# Tuning a minibinder for a UspA domain-containing protein

The target was a UspA domain-containing protein from Pentapetalae.

Target sequence: MGEKQVMIFALDDSDHSYYALEWILDHFFPSPSVSNFKLMIIHAKPTPTSVVAIAGPGTSDMFTLVESDIKRASQKTIDKSKELCKTKGVSNVACEIIEGDARNVICEAVEKYHASILAMGSHGYGAFKRAVLGSVSDYCSHHAHCSVMIVKKPKPKV

Starting binder: SNEPWEATLTVGGQSRTLDNKIKPDKLRELVDRLASLAGPGVEEDEAKVSAFFDAVDEAIEAAQ

Predicted structure:
Amino acid sequence: MGEKQVMIFALDDSDHSYYALEWILDHFFPSPSVSNFKLMIIHAKPTPTSVVAIAGPGTSDMFTLVESDIKRASQKTIDKSKELCKTKGVSNVACEIIEGDARNVICEAVEKYHASILAMGSHGYGAFKRAVLGSVSDYCSHHAHCSVMIVKKPKPKV
Amino acid sequence: SNEPWEATLTVGGQSRTLDNKIKPDKLRELVDRLASLAGPGVEEDEAKVSAFFDAVDEAIEAAQ
């Protein structure tokens, strides 16, 4: 593998996240031969137990249905990101779905892959979309051991 | 597109907010400079970080 710096993009299934990914592709990957970064898209998916917490004891059918839904939704999220990359002419992209809490998954990936920069949207990761400014982006901007770029989707009135 | 954008960049403990007033060629230069900075860690070369933010501030000023 070449000596390109690694950029991690933390992706979820939100308009904020896809806007941010498009912005990153446009400005960091304007053509296949120009970028100095290797792009890695990381998507954190929830654990089935964190989703099924309200289910009654002993129902393996509920766990199986939730696990299947999570897997399908996560793959759809990654597939959508791959389609966007293809549309922008960016083919050298690694994608990974990792189960766990988004804050931990993202910060651990930065260490694991020796990322020089972490990029993400200002909001995302469904379970926390009621937060004003996205608890995951706020957490990562203070805890990730690399440069961080937070891309904000403009509000309609701005 | 004519849509406004805004991005906040944190490098070596310093942050700046950039927006669509920055000319595209200036933004590309900053992106290239990011790739040349030291790898992850809080002990990045202070001179490189300072020079980077000098370039950021110049790009913001040129957008006026």
């Amino acid at each position: 593998m070449g000596e390109k710096q690694v950029m991690i993009f933390a992706l979820d299934d939100s308009d904020h996240s896809y806007y941010a990914l498009e912005w990153i592709l446009d400005h960091f990957f304007p053509s296949p031969s120009v970028s100095n970064f290797k792009l890695m898209i990381i998507h954190a998916k929830p654990t089935p137990t964190s989703v099924v917490a309200i289910a009654g004891p002993g129902t393996s059918d509920m766990f199986t249905l939730v696990e299947s839904d999570i897997k399908r939704a996560s793959q759809k999220t990654i597939d959508k990101s791959k389609e966007l990359c293809k549309t922008k002419g960016v083919s050298n992209v690694a994608c990974e779905i990792i189960e766990g809490d988004a804050r931990n998954v993202i910060c651990e990936a930065v260490e694991k892959y020796h990322a020089s920069i972490l990029a993400m949207g200002s909001h995302g990761y469904g379970a926390f979309k009621r937060a004003v400014l996205g608890s995951v982006s706020d957490y990562c901007s203070h805890h990730a051991h690399c440069s961080v770029m937070i891309v904000k989707k403009p509000k309609p009135k701005v | 597109s004519n849509e406004p954008w805004e991005a906040t960049l944190t490098v070596g403990g310093q942050s700046r907010t950039l927006d669509n007033k920055i000319k595209p060629d200036k933004l590309r230069e900053l992106v290239d400079r990011l790739a040349s900075l030291a790898g992850p860690g809080v002990e990045e070369d202070e001179a490189k970080v300072s020079a980077f933010f000098d370039a950021v501030d110049e790009a913001i000023e040129a957008a006026q």

All structures and binding effects here are model predictions, and experiments might show otherwise.

## Round 1: L34→W/A35→M

L34→W/A35→M on the binder sent predicted binding far below that of the starting design, which remained the template.

Both positions sit in the binder's first helix. L34 had rested against target F28, while tryptophan also reached I117 and M149 and hydrogen-bonded to S147. Methionine at 35 kept alanine's contact with target F37 but exchanged N36 for F28. The added contacts did not explain the drop, though two larger neighbors may have been hard to accommodate.

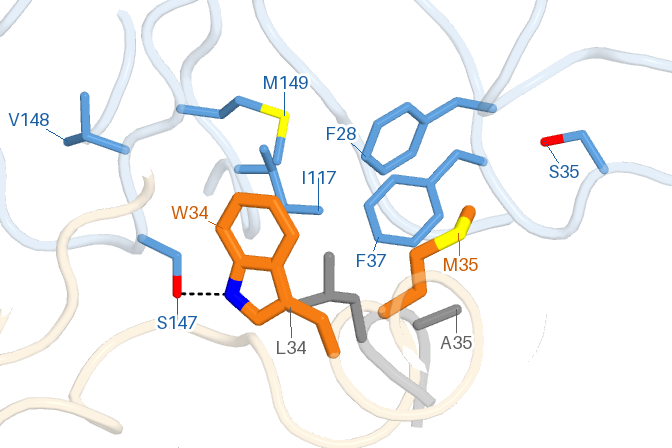
L34→W/A35→M near target F28, F37, I117, S147 and M149, with old side chains in gray, new ones in orange and target residues in blue. Dashes in these pictures mark polar contacts in a single prediction; some don't hold up in repeat predictions, and the text doesn't count them.

## Round 2: L27→Q/G41→T

The predicted consequence of L27→Q/G41→T was roughly preserved binding, and the template stayed.

In the first helix, L27 had packed against target H27, and glutamine hydrogen-bonded to it instead. Histidine offers both a flat ring and polar nitrogens, which may be why either partner was tolerated. Binder loop position 41 had no lasting target contact as glycine or threonine.

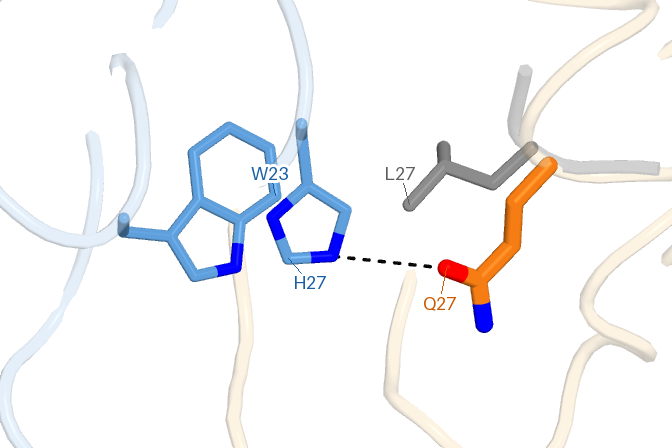
L27→Q beside target W23 and H27.

## Round 3: E3→L/T8→F

Versus the template, E3→L/T8→F was predicted to bind about equally well, and it was not kept.

T8, in the binder's first strand, made a backbone hydrogen bond with target I150. Phenylalanine retained that bond and added side-chain packing on the same residue. Leucine at loop position 3 only grazed target Y19, where glutamate had no steady partner. Meanwhile, binder A7 lost touch with target W23 and V151, possibly canceling any benefit.

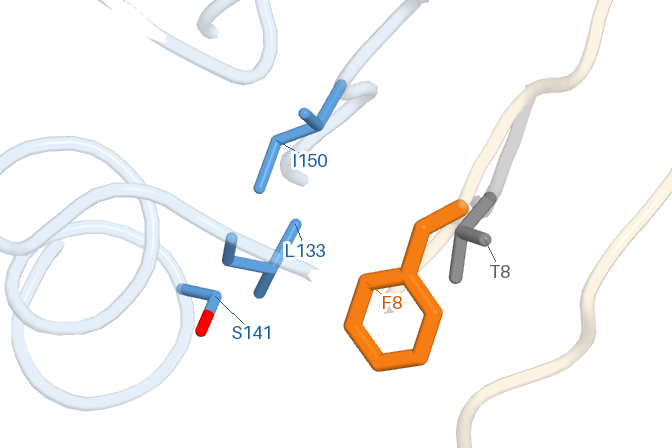
T8→F with target L133, S141 and I150.

## Round 4: L34→F/A35→L

With L34→F/A35→L on the binder, predicted binding went down, leaving the template in place.

Like the earlier tryptophan, phenylalanine extended position 34 from target F28 to I117, S147 and M149. Leucine at 35 touched target F28 and F37 rather than N36 and F37, and binder A7 came away from target V151. A ring at 34 had again accompanied a loss, suggesting limited room, though position 35 had changed both times too.

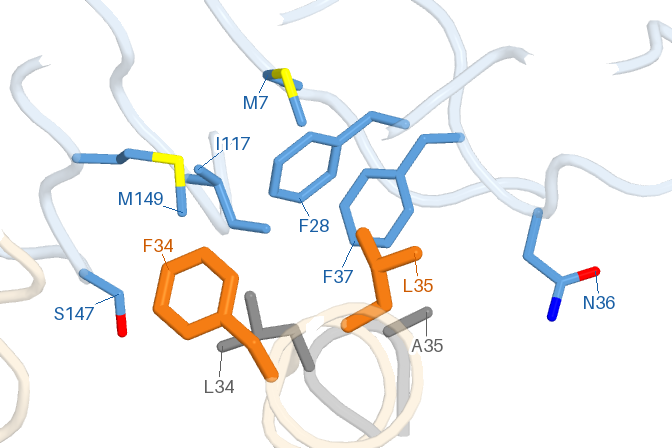
L34→F/A35→L among target F28, N36, F37, I117, S147 and M149.

## Round 5: A35→L/E44→Y

A35→L/E44→Y resulted in stronger predicted binding and became the new template.

Leucine at 35 stayed on target F37 and traded N36 for Q5. In the loop after the binder's first helix, E44 had made no steady contact, whereas tyrosine hydrogen-bonded to both the backbone and side chain of target S147. Its rigid ring could plausibly hold a hydroxyl where a flexible glutamate did not settle. Binder L27 and R28 also gained packing on target F28, while L34 lost it. The two changes' contributions could not be separated.

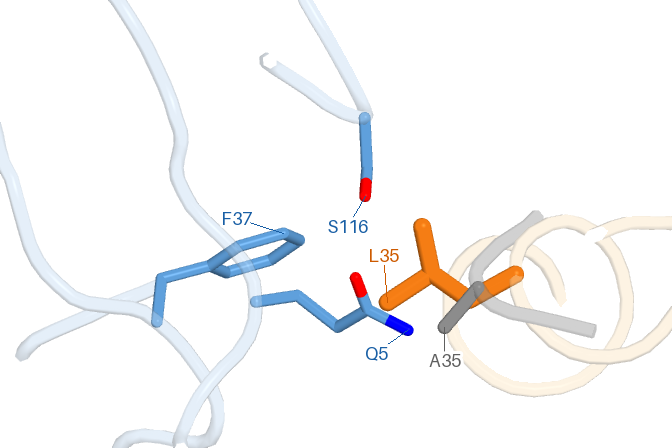
A35→L near target Q5, F37 and S116, with the old binder laid onto the new pose.

## Round 6: L35→A/I60→K

Compared with the new template, L35→A/I60→K bound worse in the prediction and was dropped.

Alanine still touched target F37 but no longer reached Q5, and binder L27 left target F28. Position 60, in the second helix, had no steady target contact before or after. Reduced packing at 35 was a plausible cause, but replacing a hydrophobic residue with lysine could also have disturbed the binder's own fold.

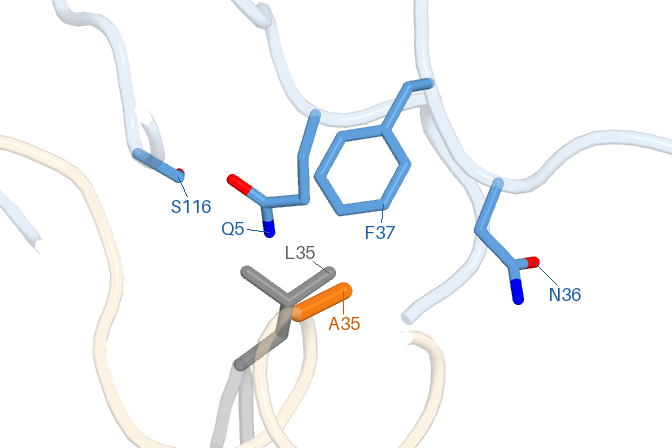
L35→A with target Q5, N36, F37 and S116.

## Round 7: P24→H/Y44→S

P24→H/Y44→S on the binder pushed predicted binding far down, so the template held.

Binder P24 had packed on target H27 from the first helix, while histidine merely brushed D26 and H27. Serine at 44 kept a hydroxyl but lost tyrosine's hydrogen bonds to target S147, presumably for lack of reach. Binder R28 also lost its hold on target H27 and F28. With contacts loosened at both ends of the helix, either change could have been responsible.

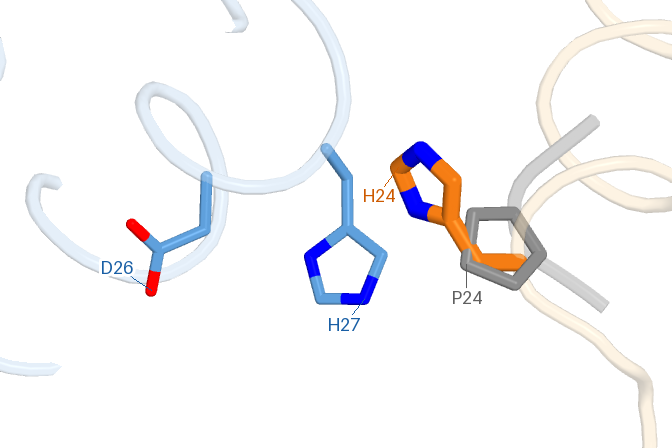
P24→H beside target D26 and H27.

## Round 8: W5→L/A7→L

The modeled effect of W5→L/A7→L was greatly weakened binding, and neither change was carried forward.

W5, just before the binder's first strand, had lain against target W23. Leucine instead packed on target K152 and made a backbone hydrogen bond with it. On the strand, leucine at 7 added target M149 to alanine's W23 and V151 contacts. The pose shifted, however, and binder L27 left target W23 and H27. Losing the broad tryptophan ring, overfilling position 7, or both may have displaced the binder.

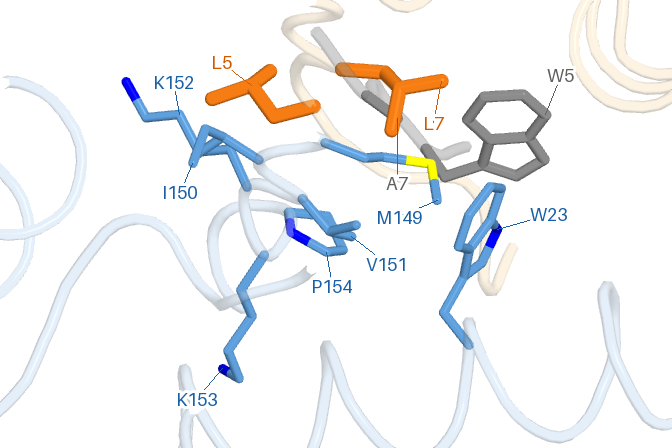
W5→L/A7→L near target W23, M149, V151 and K152.

## Round 9: E6→R/V31→R

Against the template, E6→R/V31→R was expected to bind much worse, and it was set aside.

Strand position 6 kept its backbone hydrogen bond with target K152, although arginine put a positive charge near that lysine. In the helix, V31 had nestled against target F28 and F37. Arginine kept F28, lost F37 and hydrogen-bonded to the backbone of target H27. A long, charged side chain probably suited this aromatic patch less well than compact valine.

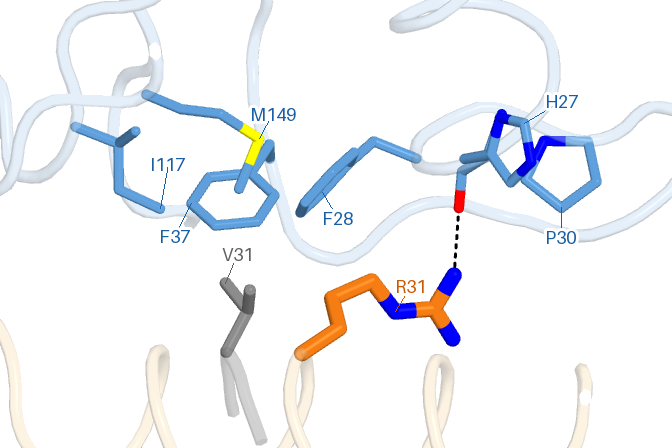
V31→R with target H27, F28 and F37.

## Round 10: E6→D/L35→A

E6→D/L35→A on the binder brought predicted binding down, and the template was unchanged.

Aspartate preserved the negative charge and the backbone bond to target K152, and also packed against it. Alanine at 35 touched target N36 and F37 but gave up Q5, while binder L27 lost target W23 and F28. Together with round 6, this suggested that leucine at 35 helped seat the helix in this template.

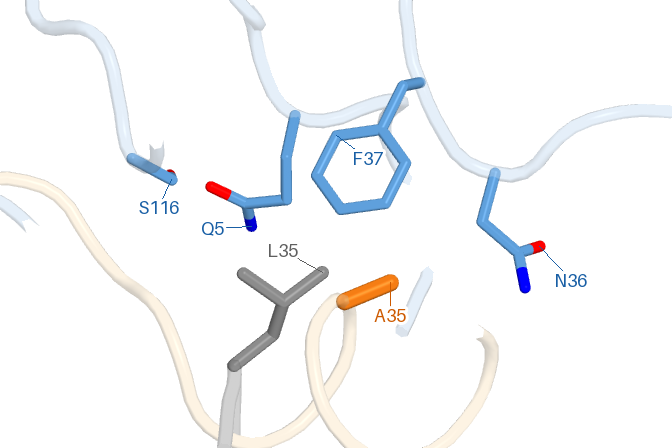
L35→A beside target Q5, N36, F37 and S116.

## Round 11: D32→P/L34→Y

The computed consequence of D32→P/L34→Y was far weaker binding, so the template remained.

In the binder's helix, D32 had hydrogen-bonded to target N36, and L34 had lightly touched S147. The variant adopted a different pose, with proline skimming target D69 and tyrosine packing on V51 and V52 and hydrogen-bonding to the V51 backbone. Proline lacks the backbone NH that a helix relies on, so distortion was plausible, as was crowding from another ring at 34.

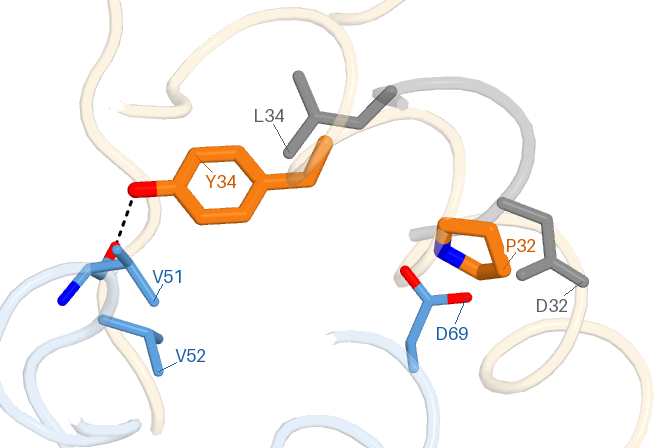
D32→P/L34→Y near target V51, V52 and D69, with the old binder laid onto the new pose.

## Round 12: L35→I/P40→V

Relative to the template, L35→I/P40→V was predicted to bind far worse and was discarded.

Isoleucine touched target Q5 and F37 just as leucine had, though its branching near the backbone is less comfortable in a helix. Binder P40 had packed on target H114, and valine found no steady partner. Proline's rigidity may have held the loop in shape. Binder P24 and R28 also lost contacts with target H27.

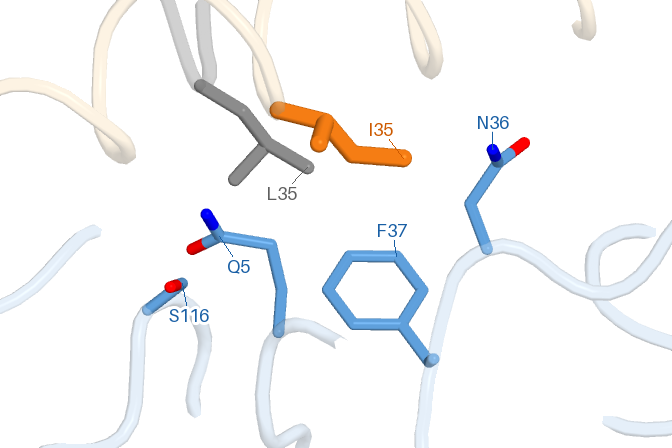
L35→I with target Q5, N36, F37 and S116.

## Round 13: L35→I/P40→L

L35→I/P40→L on the binder left predicted binding well below the template's, a large loss that was not carried forward.

This time the pose shifted, and isoleucine met target F28 and F37 instead of Q5 and F37. Leucine at 40, like valine, failed to keep the contact with target H114. Hydrophobicity alone apparently could not replace proline, but both variants shared I35, so the cause remained ambiguous.

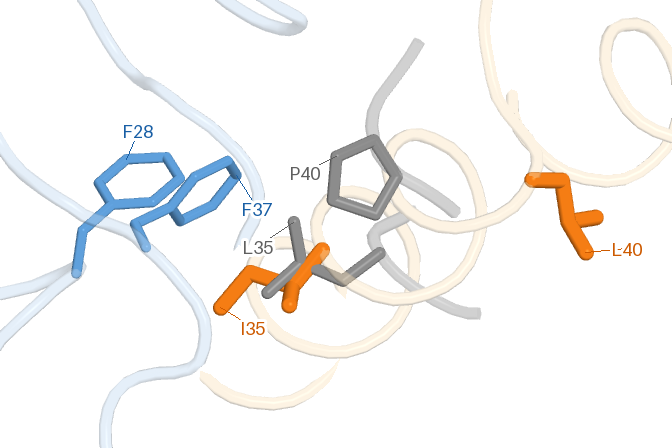
L35→I/P40→L with target F28 and F37, the old binder laid onto the new pose.

## Round 14: A7→V/L35→A

The result of A7→V/L35→A was strengthened binding in the model, and this design became the template.

Valine kept alanine's contacts with target W23 and V151 and added M149. It favors strands and is smaller than the leucine of round 8, so it may have filled this hydrophobic spot without displacing the binder. Alanine at 35 stayed on target F37 and swapped Q5 for I117. Binder V31 gained target M149 and L34 gained I117, although Y44 lost its side-chain hydrogen bond to S147.

Since L35→A had accompanied predicted losses before, valine was the likelier source of the gain, but it was never tested alone.

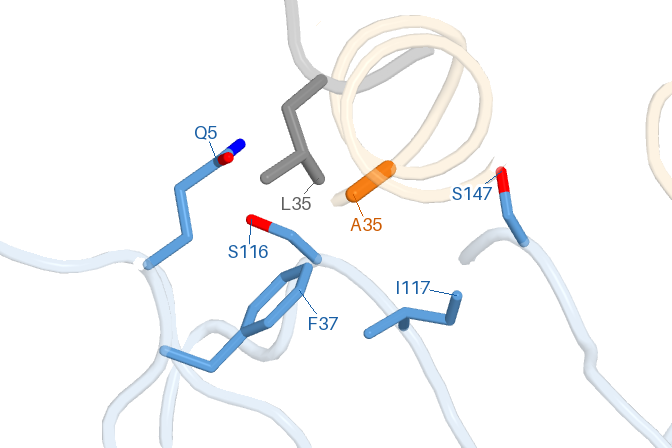
L35→A near target F37, I117 and S147.

## Round 15: V7→A/L34→P

Versus that template, V7→A/L34→P had weaker predicted binding and was not adopted.

Alanine at 7 lost target M149, as did binder L9 and V31. Proline at 34 still touched target S147 but gave up leucine's packing on I117 and its backbone hydrogen bond to S147. Both a less filled hydrophobic patch and a strained helix could have contributed.

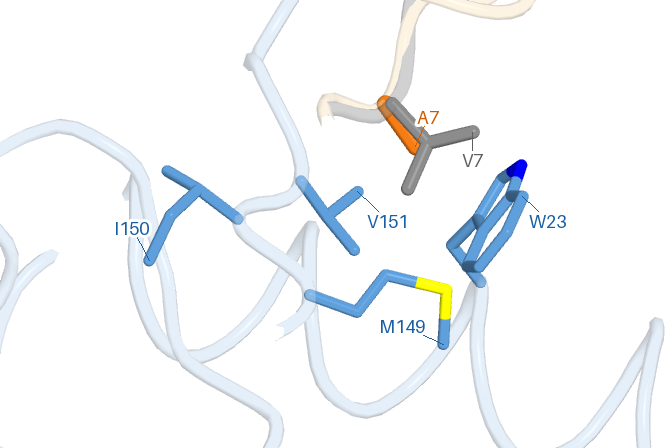
V7→A with target W23, M149, I150 and V151.

## Round 16: T8→S/A38→H

With T8→S/A38→H on the binder, predicted binding was about flat, and the template stayed.

Serine kept the strand's backbone bond to target I150, as phenylalanine had. In the binder's loop, A38 had touched target C146. Histidine added packing on S116 and H145, a backbone hydrogen bond to S116 and a side-chain bond to S147. The richer contacts brought no evident gain.

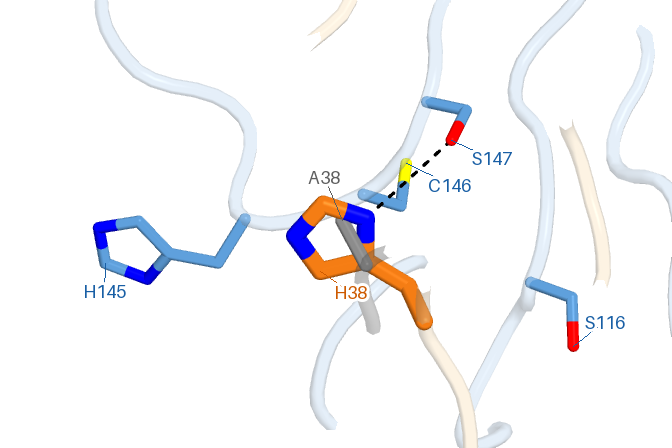
A38→H among target S116, H145, C146 and S147.

## What the target wants from a binder

The best design came from round 14 and differed from the start by A7→V/E44→Y. It was predicted to bind better than the start, with a confidently modeled interface.

Final binder: SNEPWEVTLTVGGQSRTLDNKIKPDKLRELVDRLASLAGPGVEYDEAKVSAFFDAVDEAIEAAQ

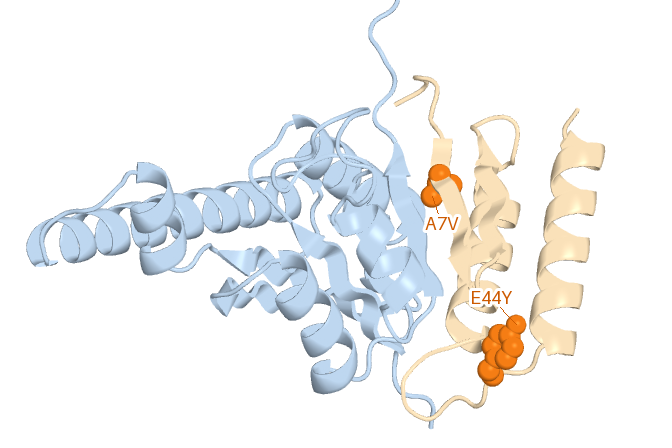
The whole final complex, with the target pale blue, the binder pale orange and the side chains that differ from the start as orange spheres.

The predictions favored a binder strand whose positions 6, 8 and 10 paired through the backbone with target K152, I150 and V148. Position 8 tolerated both small and aromatic side chains. Around this pairing, the favored binder residues were hydrophobic: tryptophan at 5 against target W23, compact valine at 7 against W23, M149 and V151, and leucine at 9 against M149.

The binder's first helix covered the neighboring patch. L27 and R28 met target H27 and F28, V31 sat among F28, F37 and M149, D32 hydrogen-bonded to N36, and L34 lay on I117 and S147. Position 35 covered target F37, with alanine or leucine depending on context. In the following loop, the predictions favored keeping P40 on target H114 and tyrosine at 44, although the tyrosine made no steady contact in the final model.

Changes came in pairs, so the cautions were inferences. The predictions disfavored designs with rings at 34, proline at 32 or 34, arginine at 6 and 31, leucine at 5 and 7, or isoleucine at 35 with P40 replaced. Overall, they favored a close fit of modest side chains over extra bulk or extra contacts.